The surface that this binder covers on Arabidopsis thaliana PAP11 (probable plastid-lipid-associated protein 11, chloroplastic) has two parts. One is helical and mixes phenylalanines and aliphatic side chains with lysines and a glutamate. The other is built from strands and loops, where a tryptophan sits among leucines and further aromatic rings. The binder is a helical minibinder of 120 residues that meets this surface mainly through its third and fourth helices.

The target sequence is: CSIFANPAQRAKRKLLELISEEDRGLRTQKDPKKRDEIVNAIESMTVIGRSSITTDDSLSATWRLLWTTEKEQLFIIEKAGLFGTTAGDVLQVIDVNKRILNNVITFPPDGVFFVRSDIDIASPQRVNFRFNSAVLRGKNWELPLPPFGKGWFENVYMDGEIRVAKDIRGDYLIVDRAPYNWTESFV

The starting design is: DPEEELKKALEALERLLRALKLDPESPEAYLELAKLLLRAAKLLARAAVEEDRAGNYQEALALYYQAIWYLPRALFYLELALEQETDPSRREQLERLIKELEDKIREYMERAYQLEEKLF

Here is the predicted structure of the unmutated complex.
Amino acid sequence: CSIFANPAQRAKRKLLELISEEDRGLRTQKDPKKRDEIVNAIESMTVIGRSSITTDDSLSATWRLLWTTEKEQLFIIEKAGLFGTTAGDVLQVIDVNKRILNNVITFPPDGVFFVRSDIDIASPQRVNFRFNSAVLRGKNWELPLPPFGKGWFENVYMDGEIRVAKDIRGDYLIVDRAPYNWTESFV
Amino acid sequence: DPEEELKKALEALERLLRALKLDPESPEAYLELAKLLLRAAKLLARAAVEEDRAGNYQEALALYYQAIWYLPRALFYLELALEQETDPSRREQLERLIKELEDKIREYMERAYQLEEKLF
């Protein structure tokens, strides 16, 4: 029962409840007290996860955005209406053995923007990345775009369901494992 | 040479964006980024219109989508600059530019959709 749940399960449950109504972070941007509550819950997860290895094969997955503080990503989600659409699932597709990361923003029904990155494992919890190409795809066309940037993120907590990360800019990311695999295949 | 101007603008943009990812706290850099993004977008949009008028619809569509990629990013940095601006006259100028940019995004998206219908 919940009275006897271990500290990690209680901290995880609290975090997920805190972010559940935040519209992936769009509402949090307008509520500094709520942001502070969530960040404090993330720090609890960080303490719980600090001895774990979060960069092993279990990192390989299609990860789906639950919550973030990253302003550019949230801006794209918020302004999708200017493009006649809404932002669908936002993904990180990671394969540790192949050393790749695809960051993906979907724009239903047929739009997708994705950035291919090379990654390397810098420590038990830190992944370095470098963007190497970007693609904007519609129904019957695909457009290569110039890629930008490099950086790192640290997975401060990871289990079979979720991952909590902090990046070089001090932004936070909470994702879950999608029930599907995303691929960049296009016919 | 318009192609060389575009290449130089994109190279400058890439360097500034890389620098800002390492130190993103400068309001003056937000405005500089917005200006570079707008310059790249204007060059691409001009090229798109030229191809469009010449009947080269596949080329026009690709160039419109490239321009459209840079305009929302310019908008993002203009909104960050507006958050930091306290002078009423400067705020009004930024708000007007943001509105014009949103209208341009809608305009180019509409034309891109029309071209897509012609091609597919």

Every structure and binding effect here comes from computation, not from measurement. Each mutant is made from the current lead and compared with it, beginning with the starting design.

What happens with F76W, which enlarges a ring on the binder's helix 3 that lies against the target's K71, E72 and F75? The result is a large predicted loss. The mutant cannot be placed on the target with confidence, so it has no new contacts to examine. A plausible inference is that tryptophan's fused rings are too broad for this spot on the target helix.

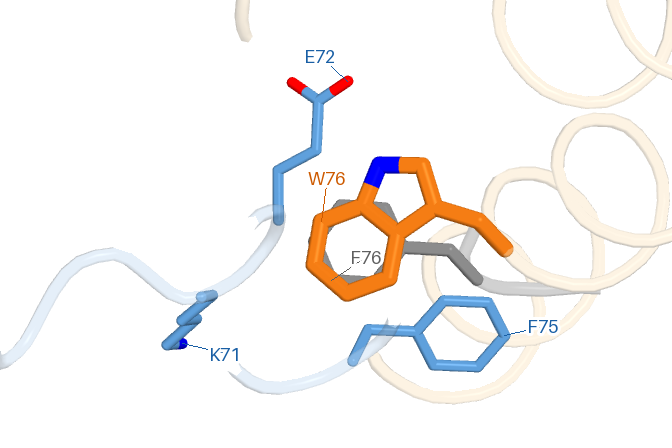
Close-up of F76W beside the target's K71, E72 and F75, with the old side chain in gray, the new one in orange and target residues in blue. Throughout, dashed lines are the polar contacts of just the one model drawn; only those that persist from model to model count as bonds in the text.

The binder's A62, also on helix 3, has no steady partner on the target, so what does A62L do? It brings a predicted gain, and this mutant becomes the current lead. The leucine reaches the target's W141, probably covering a nonpolar surface that alanine is too short to touch.

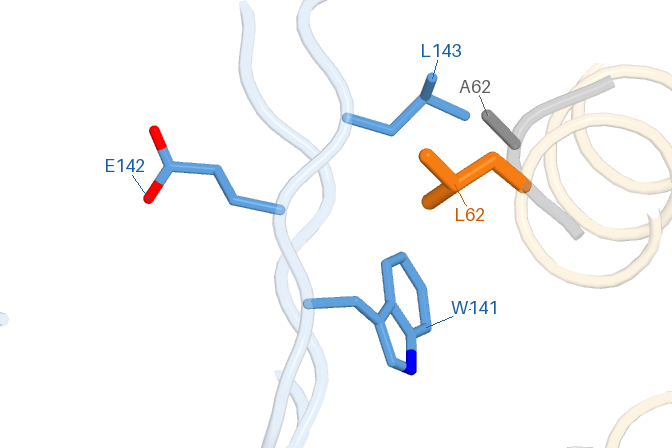
A62L is shown with the target's W141, E142 and L143.

How does the design fare with W69R, at a helix 3 position that rests on the target's strand residues F113 and L145? The predicted loss is large, and no reliable binding arrangement emerges. Arginine is long, but it ends in a charge that is costly to remove from water, and these hydrophobic neighbours presumably offer nothing in return.

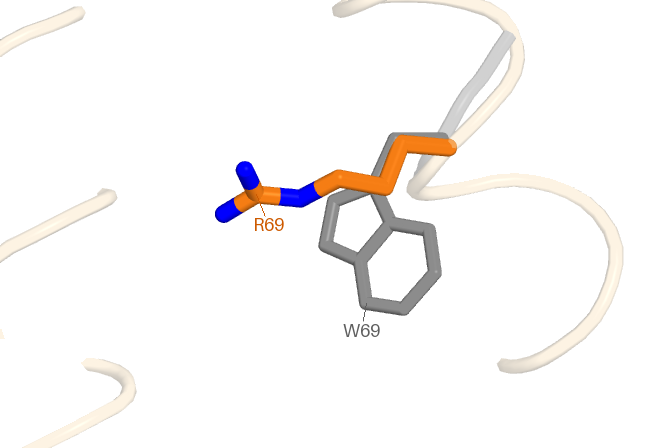
W69R is shown with the old binder laid onto the new pose, and no target residue is near enough to draw.

The binder's Y65, on helix 3, leans on the target's W141. What if Y65I trades its ring for a branched aliphatic chain? Predicted binding is essentially unchanged, and the edit is not kept. Isoleucine touches the target's W141 and L143. Elsewhere the binder's E14 and L61 pick up contacts, while its R106 leaves the target's L82 and its E116 shifts a hydrogen bond from the target's W141 to the backbone of N140. These changes may simply cancel.

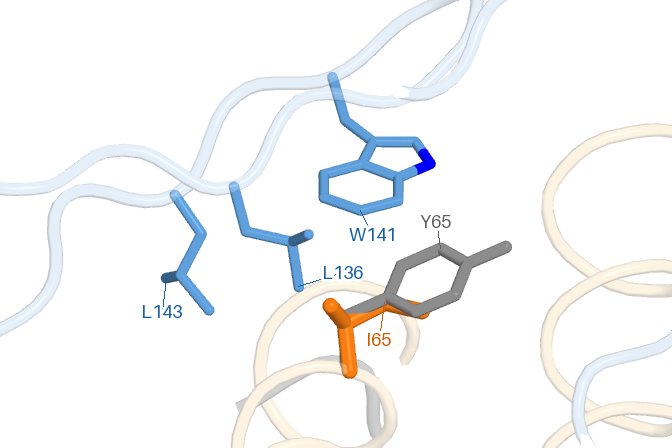
Y65I appears beside the target's L136, W141 and L143.

And if Y65W sets a larger ring against the target's W141? This gives a predicted loss. The tryptophan still touches W141, but farther along the interface the binder's E79 and E102 both lose their salt bridges to the target's K79, and E102 also parts from the target's L82. The extra bulk may shift the binder enough to disturb distant contacts.

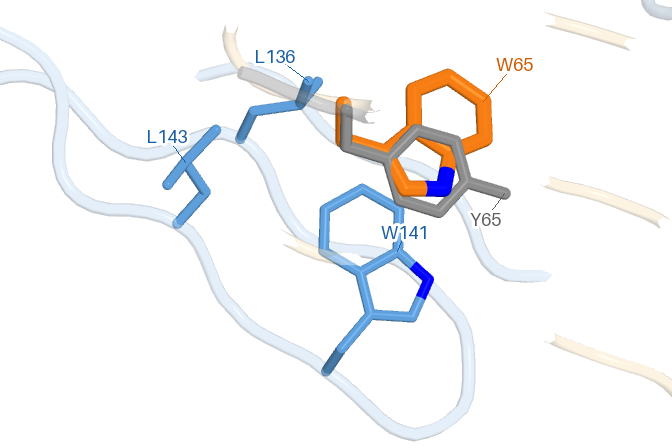
Y65W is drawn with the target's L136, W141 and L143.

What about Y65F, which removes only the hydroxyl from the ring that meets the target's W141? A slight predicted gain makes this the current lead, now carrying A62L+Y65F. Phenylalanine keeps W141 and adds the target's L136, and the binder's E116 also settles against W141. The site seems to prefer, narrowly, a fully nonpolar ring of about the original size.

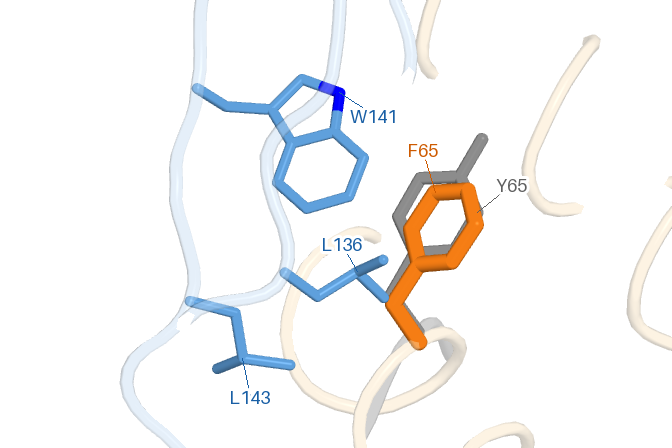
Close-up of Y65F with the target's L136, W141 and L143.

The binder's Q66, on helix 3, contacts the target's L143, while its terminal F120 covers the target's N140 and W141. What comes of Q66Y+F120Q? The pair produces a predicted loss. Y66 still meets L143, and Q120 hydrogen bonds to N140 but no longer covers W141. The binder's F65 also loses the target's L136, and its L17 the target's F148. Reduced nonpolar packing may outweigh the new polar contacts, though neither edit can be blamed alone.

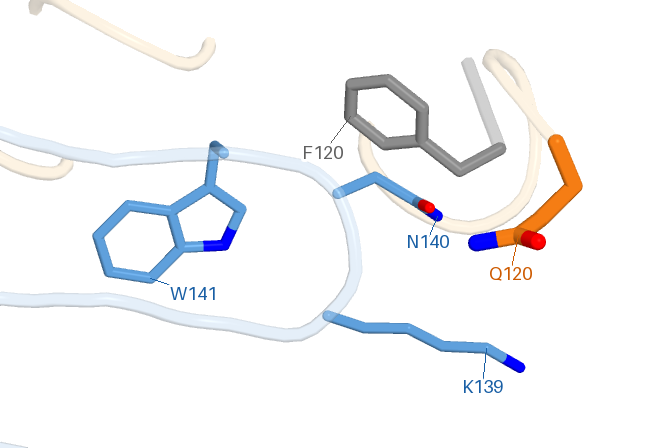
F120Q is shown with the target's K139, N140 and W141.

On helix 3, the binder's E79 touches the target's F75 and forms a salt bridge with the target's K79. What follows when E79R reverses its charge? A large predicted loss follows, and the binder's placement becomes uncertain. The likely cause is that an attraction to lysine turns into repulsion.

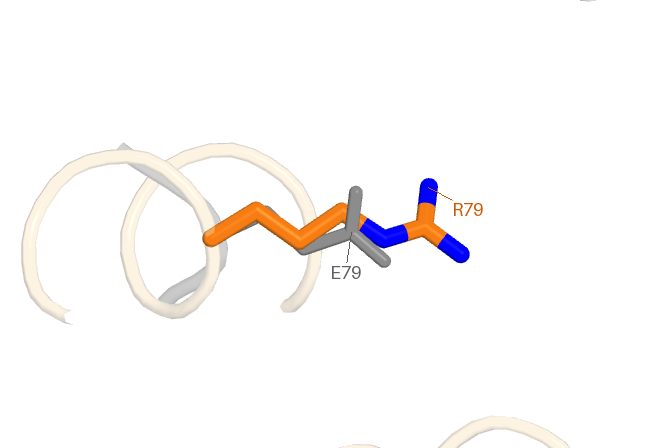
E79R is shown with the old binder superimposed on the new pose, with no target residue close enough to appear.

What is the effect of P72S+E116V, given that the binder's P72 on helix 3 touches the target's F83, and its E116 on helix 4 hydrogen bonds to the target's W141 and the backbone of K139? Together the edits give a predicted loss. Serine only grazes the target's F75 and F83, while valine keeps contact with W141 but cannot make those hydrogen bonds. The binder's I105 and R106 also come away from the target's L82. Thinner packing, missing hydrogen bonds or both could be responsible.

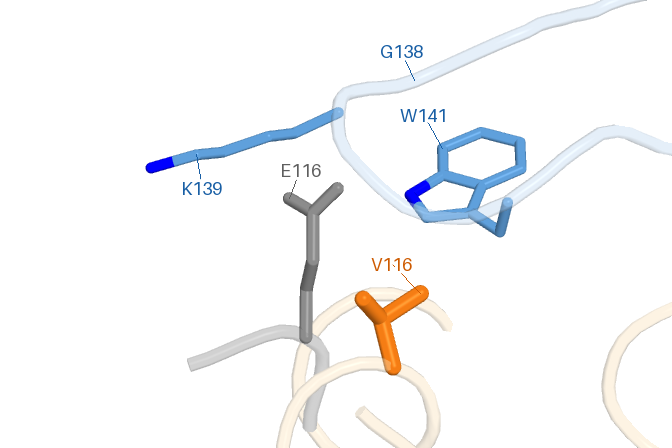
E116V appears with the target's G138, K139 and W141.

The binder's E102, on helix 4, pairs with the target's K79 and lies against its L82. Where does E102Y leave the design? It comes out about level in predicted binding, and the current lead stays. Tyrosine finds no lasting partner, and the binder sits differently on the target. The contacts do not explain why the outcome is so similar.

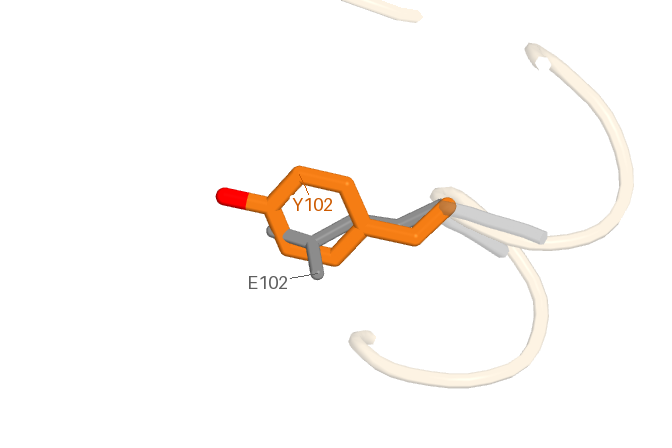
E102Y is shown with the old binder overlaid on the new pose, and no target residue lies within drawing range.

What happens with P72F+F120S, which replaces both the binder's proline beside the target's F83 and its terminal ring on the target's N140 and W141? The predicted gain is large, and both edits join the current lead. F72 nestles among the target's F75, I76, K79, L82 and F83, whereas S120 only brushes K139 and N140. The binder's E83 gains a salt bridge to the target's K71, and its E79 loses the one to K79. The new ring probably fills a hydrophobic hollow, and removing a proline may also steady helix 3. Neither edit is tried alone, however, so the credit belongs to the pair.

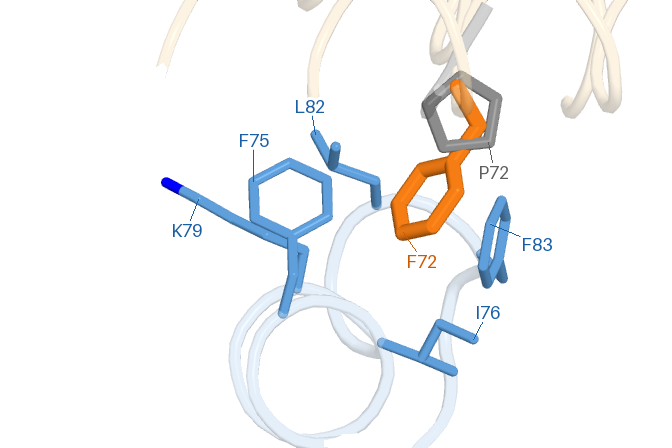
P72F is drawn among the target's F75, I76, K79, L82 and F83.

In the current lead, the binder's W69 rests on the target's L145, so what does the smaller ring of W69F change? There is no appreciable predicted gain or loss, and tryptophan stays. Phenylalanine touches the target's F113 and L145, and the binder's R18 reaches the target's F148. Set beside W69R, this suggests that nonpolar character matters more here than ring size.

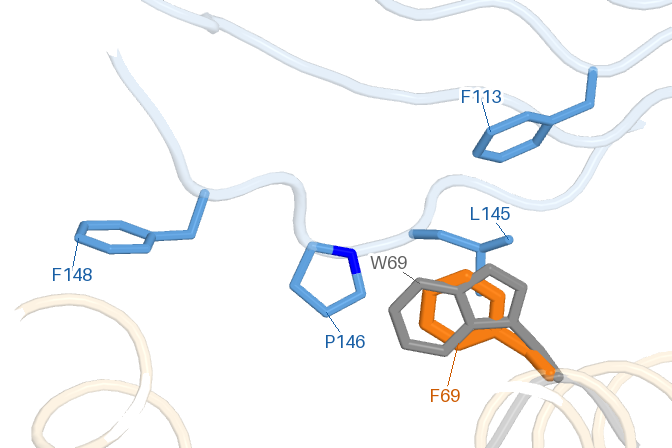
W69F is shown with the target's F113, L145, P146 and F148.

On helix 3, the binder's Q58 hardly reaches the target's W141, while its F76 lies on the target's K71, E72 and F75. How does Q58W+F76Y compare? Predicted binding holds steady, and neither edit is carried forward. W58 merely skims the target's N140 and W141. Y76 keeps the old ring's partners and adds a hydrogen bond to the backbone of E72, but the binder's L62 loses the target's L143, and its E116 loses the hydrogen bond to K139. Position 76 appears to tolerate an added hydroxyl, although the two edits could mask each other.

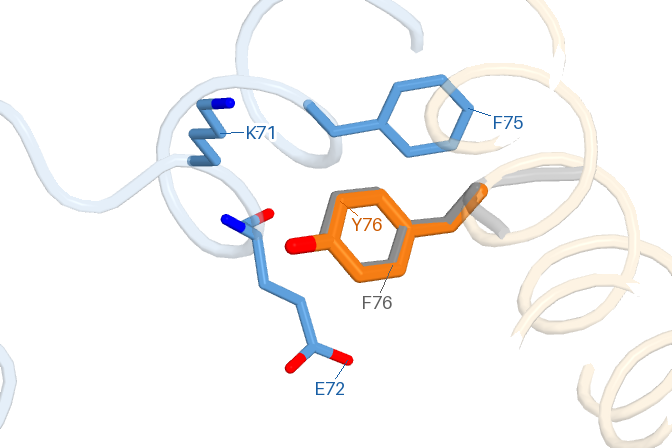
F76Y appears beside the target's K71, E72 and F75.

What does I105L do by moving the branch of a helix 4 side chain that touches the target's L82? The prediction is much the same, so isoleucine remains. Leucine meets the target's L82 and F83, and the binder's D23 forms a salt bridge with the target's R169, while its L62 slips off L143. Either aliphatic shape seems to serve, and added contacts need not mean a predicted gain.

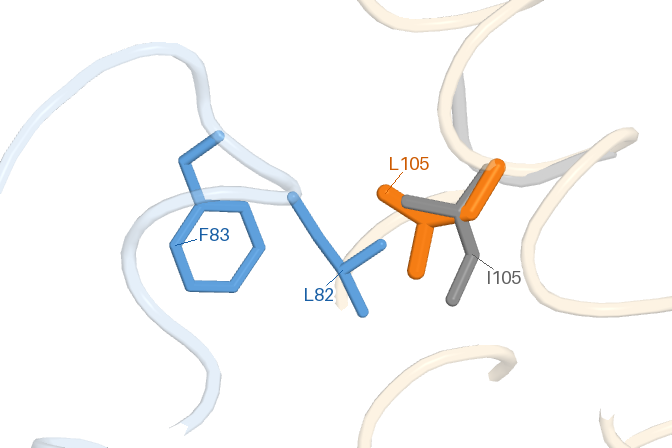
Close-up of I105L with the target's L82 and F83.

The best design of the series carries A62L+Y65F+P72F+F120S, with a confidently modelled interface and a large predicted gain over the start.

Its sequence is: DPEEELKKALEALERLLRALKLDPESPEAYLELAKLLLRAAKLLARAAVEEDRAGNYQEALLLYFQAIWYLFRALFYLELALEQETDPSRREQLERLIKELEDKIREYMERAYQLEEKLS

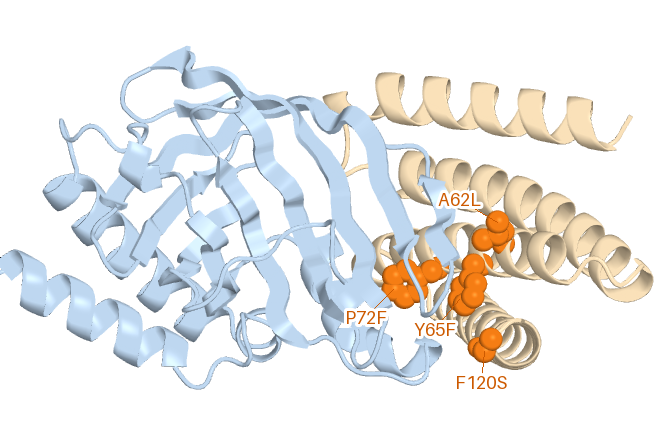
The whole final complex is shown with the target in pale blue, the binder in pale orange and the side chains that differ from the start as orange spheres.

What, then, does PAP11 want from a binder? The predictions favor a nonpolar face on helix 3 that spans both parts of the site. Toward the target's strands, that means leucine at binder position 62 and phenylalanine, by a small margin, at 65, both against the target's W141, with tryptophan or phenylalanine at 69 against its L145. Toward the target's helical patch around F75, L82 and F83, they favor phenylalanine at binder position 72, seen only together with serine at 120, a single aromatic ring at 76, and isoleucine or leucine at 105 on helix 4.

Polar contacts border this face in the best model: the binder's R73, E83 and E102 pair with the target's E72, K71 and K79 respectively, and its E116 hydrogen bonds to the target's W141 and K139 backbone. The predictions argue against arginine at binder positions 69 and 79, tryptophan at 65 and 76, and the combinations Q66Y+F120Q and P72S+E116V. Overall, they favor hydrophobic side chains sized to the available space, with acidic residues facing the target's helical lysines.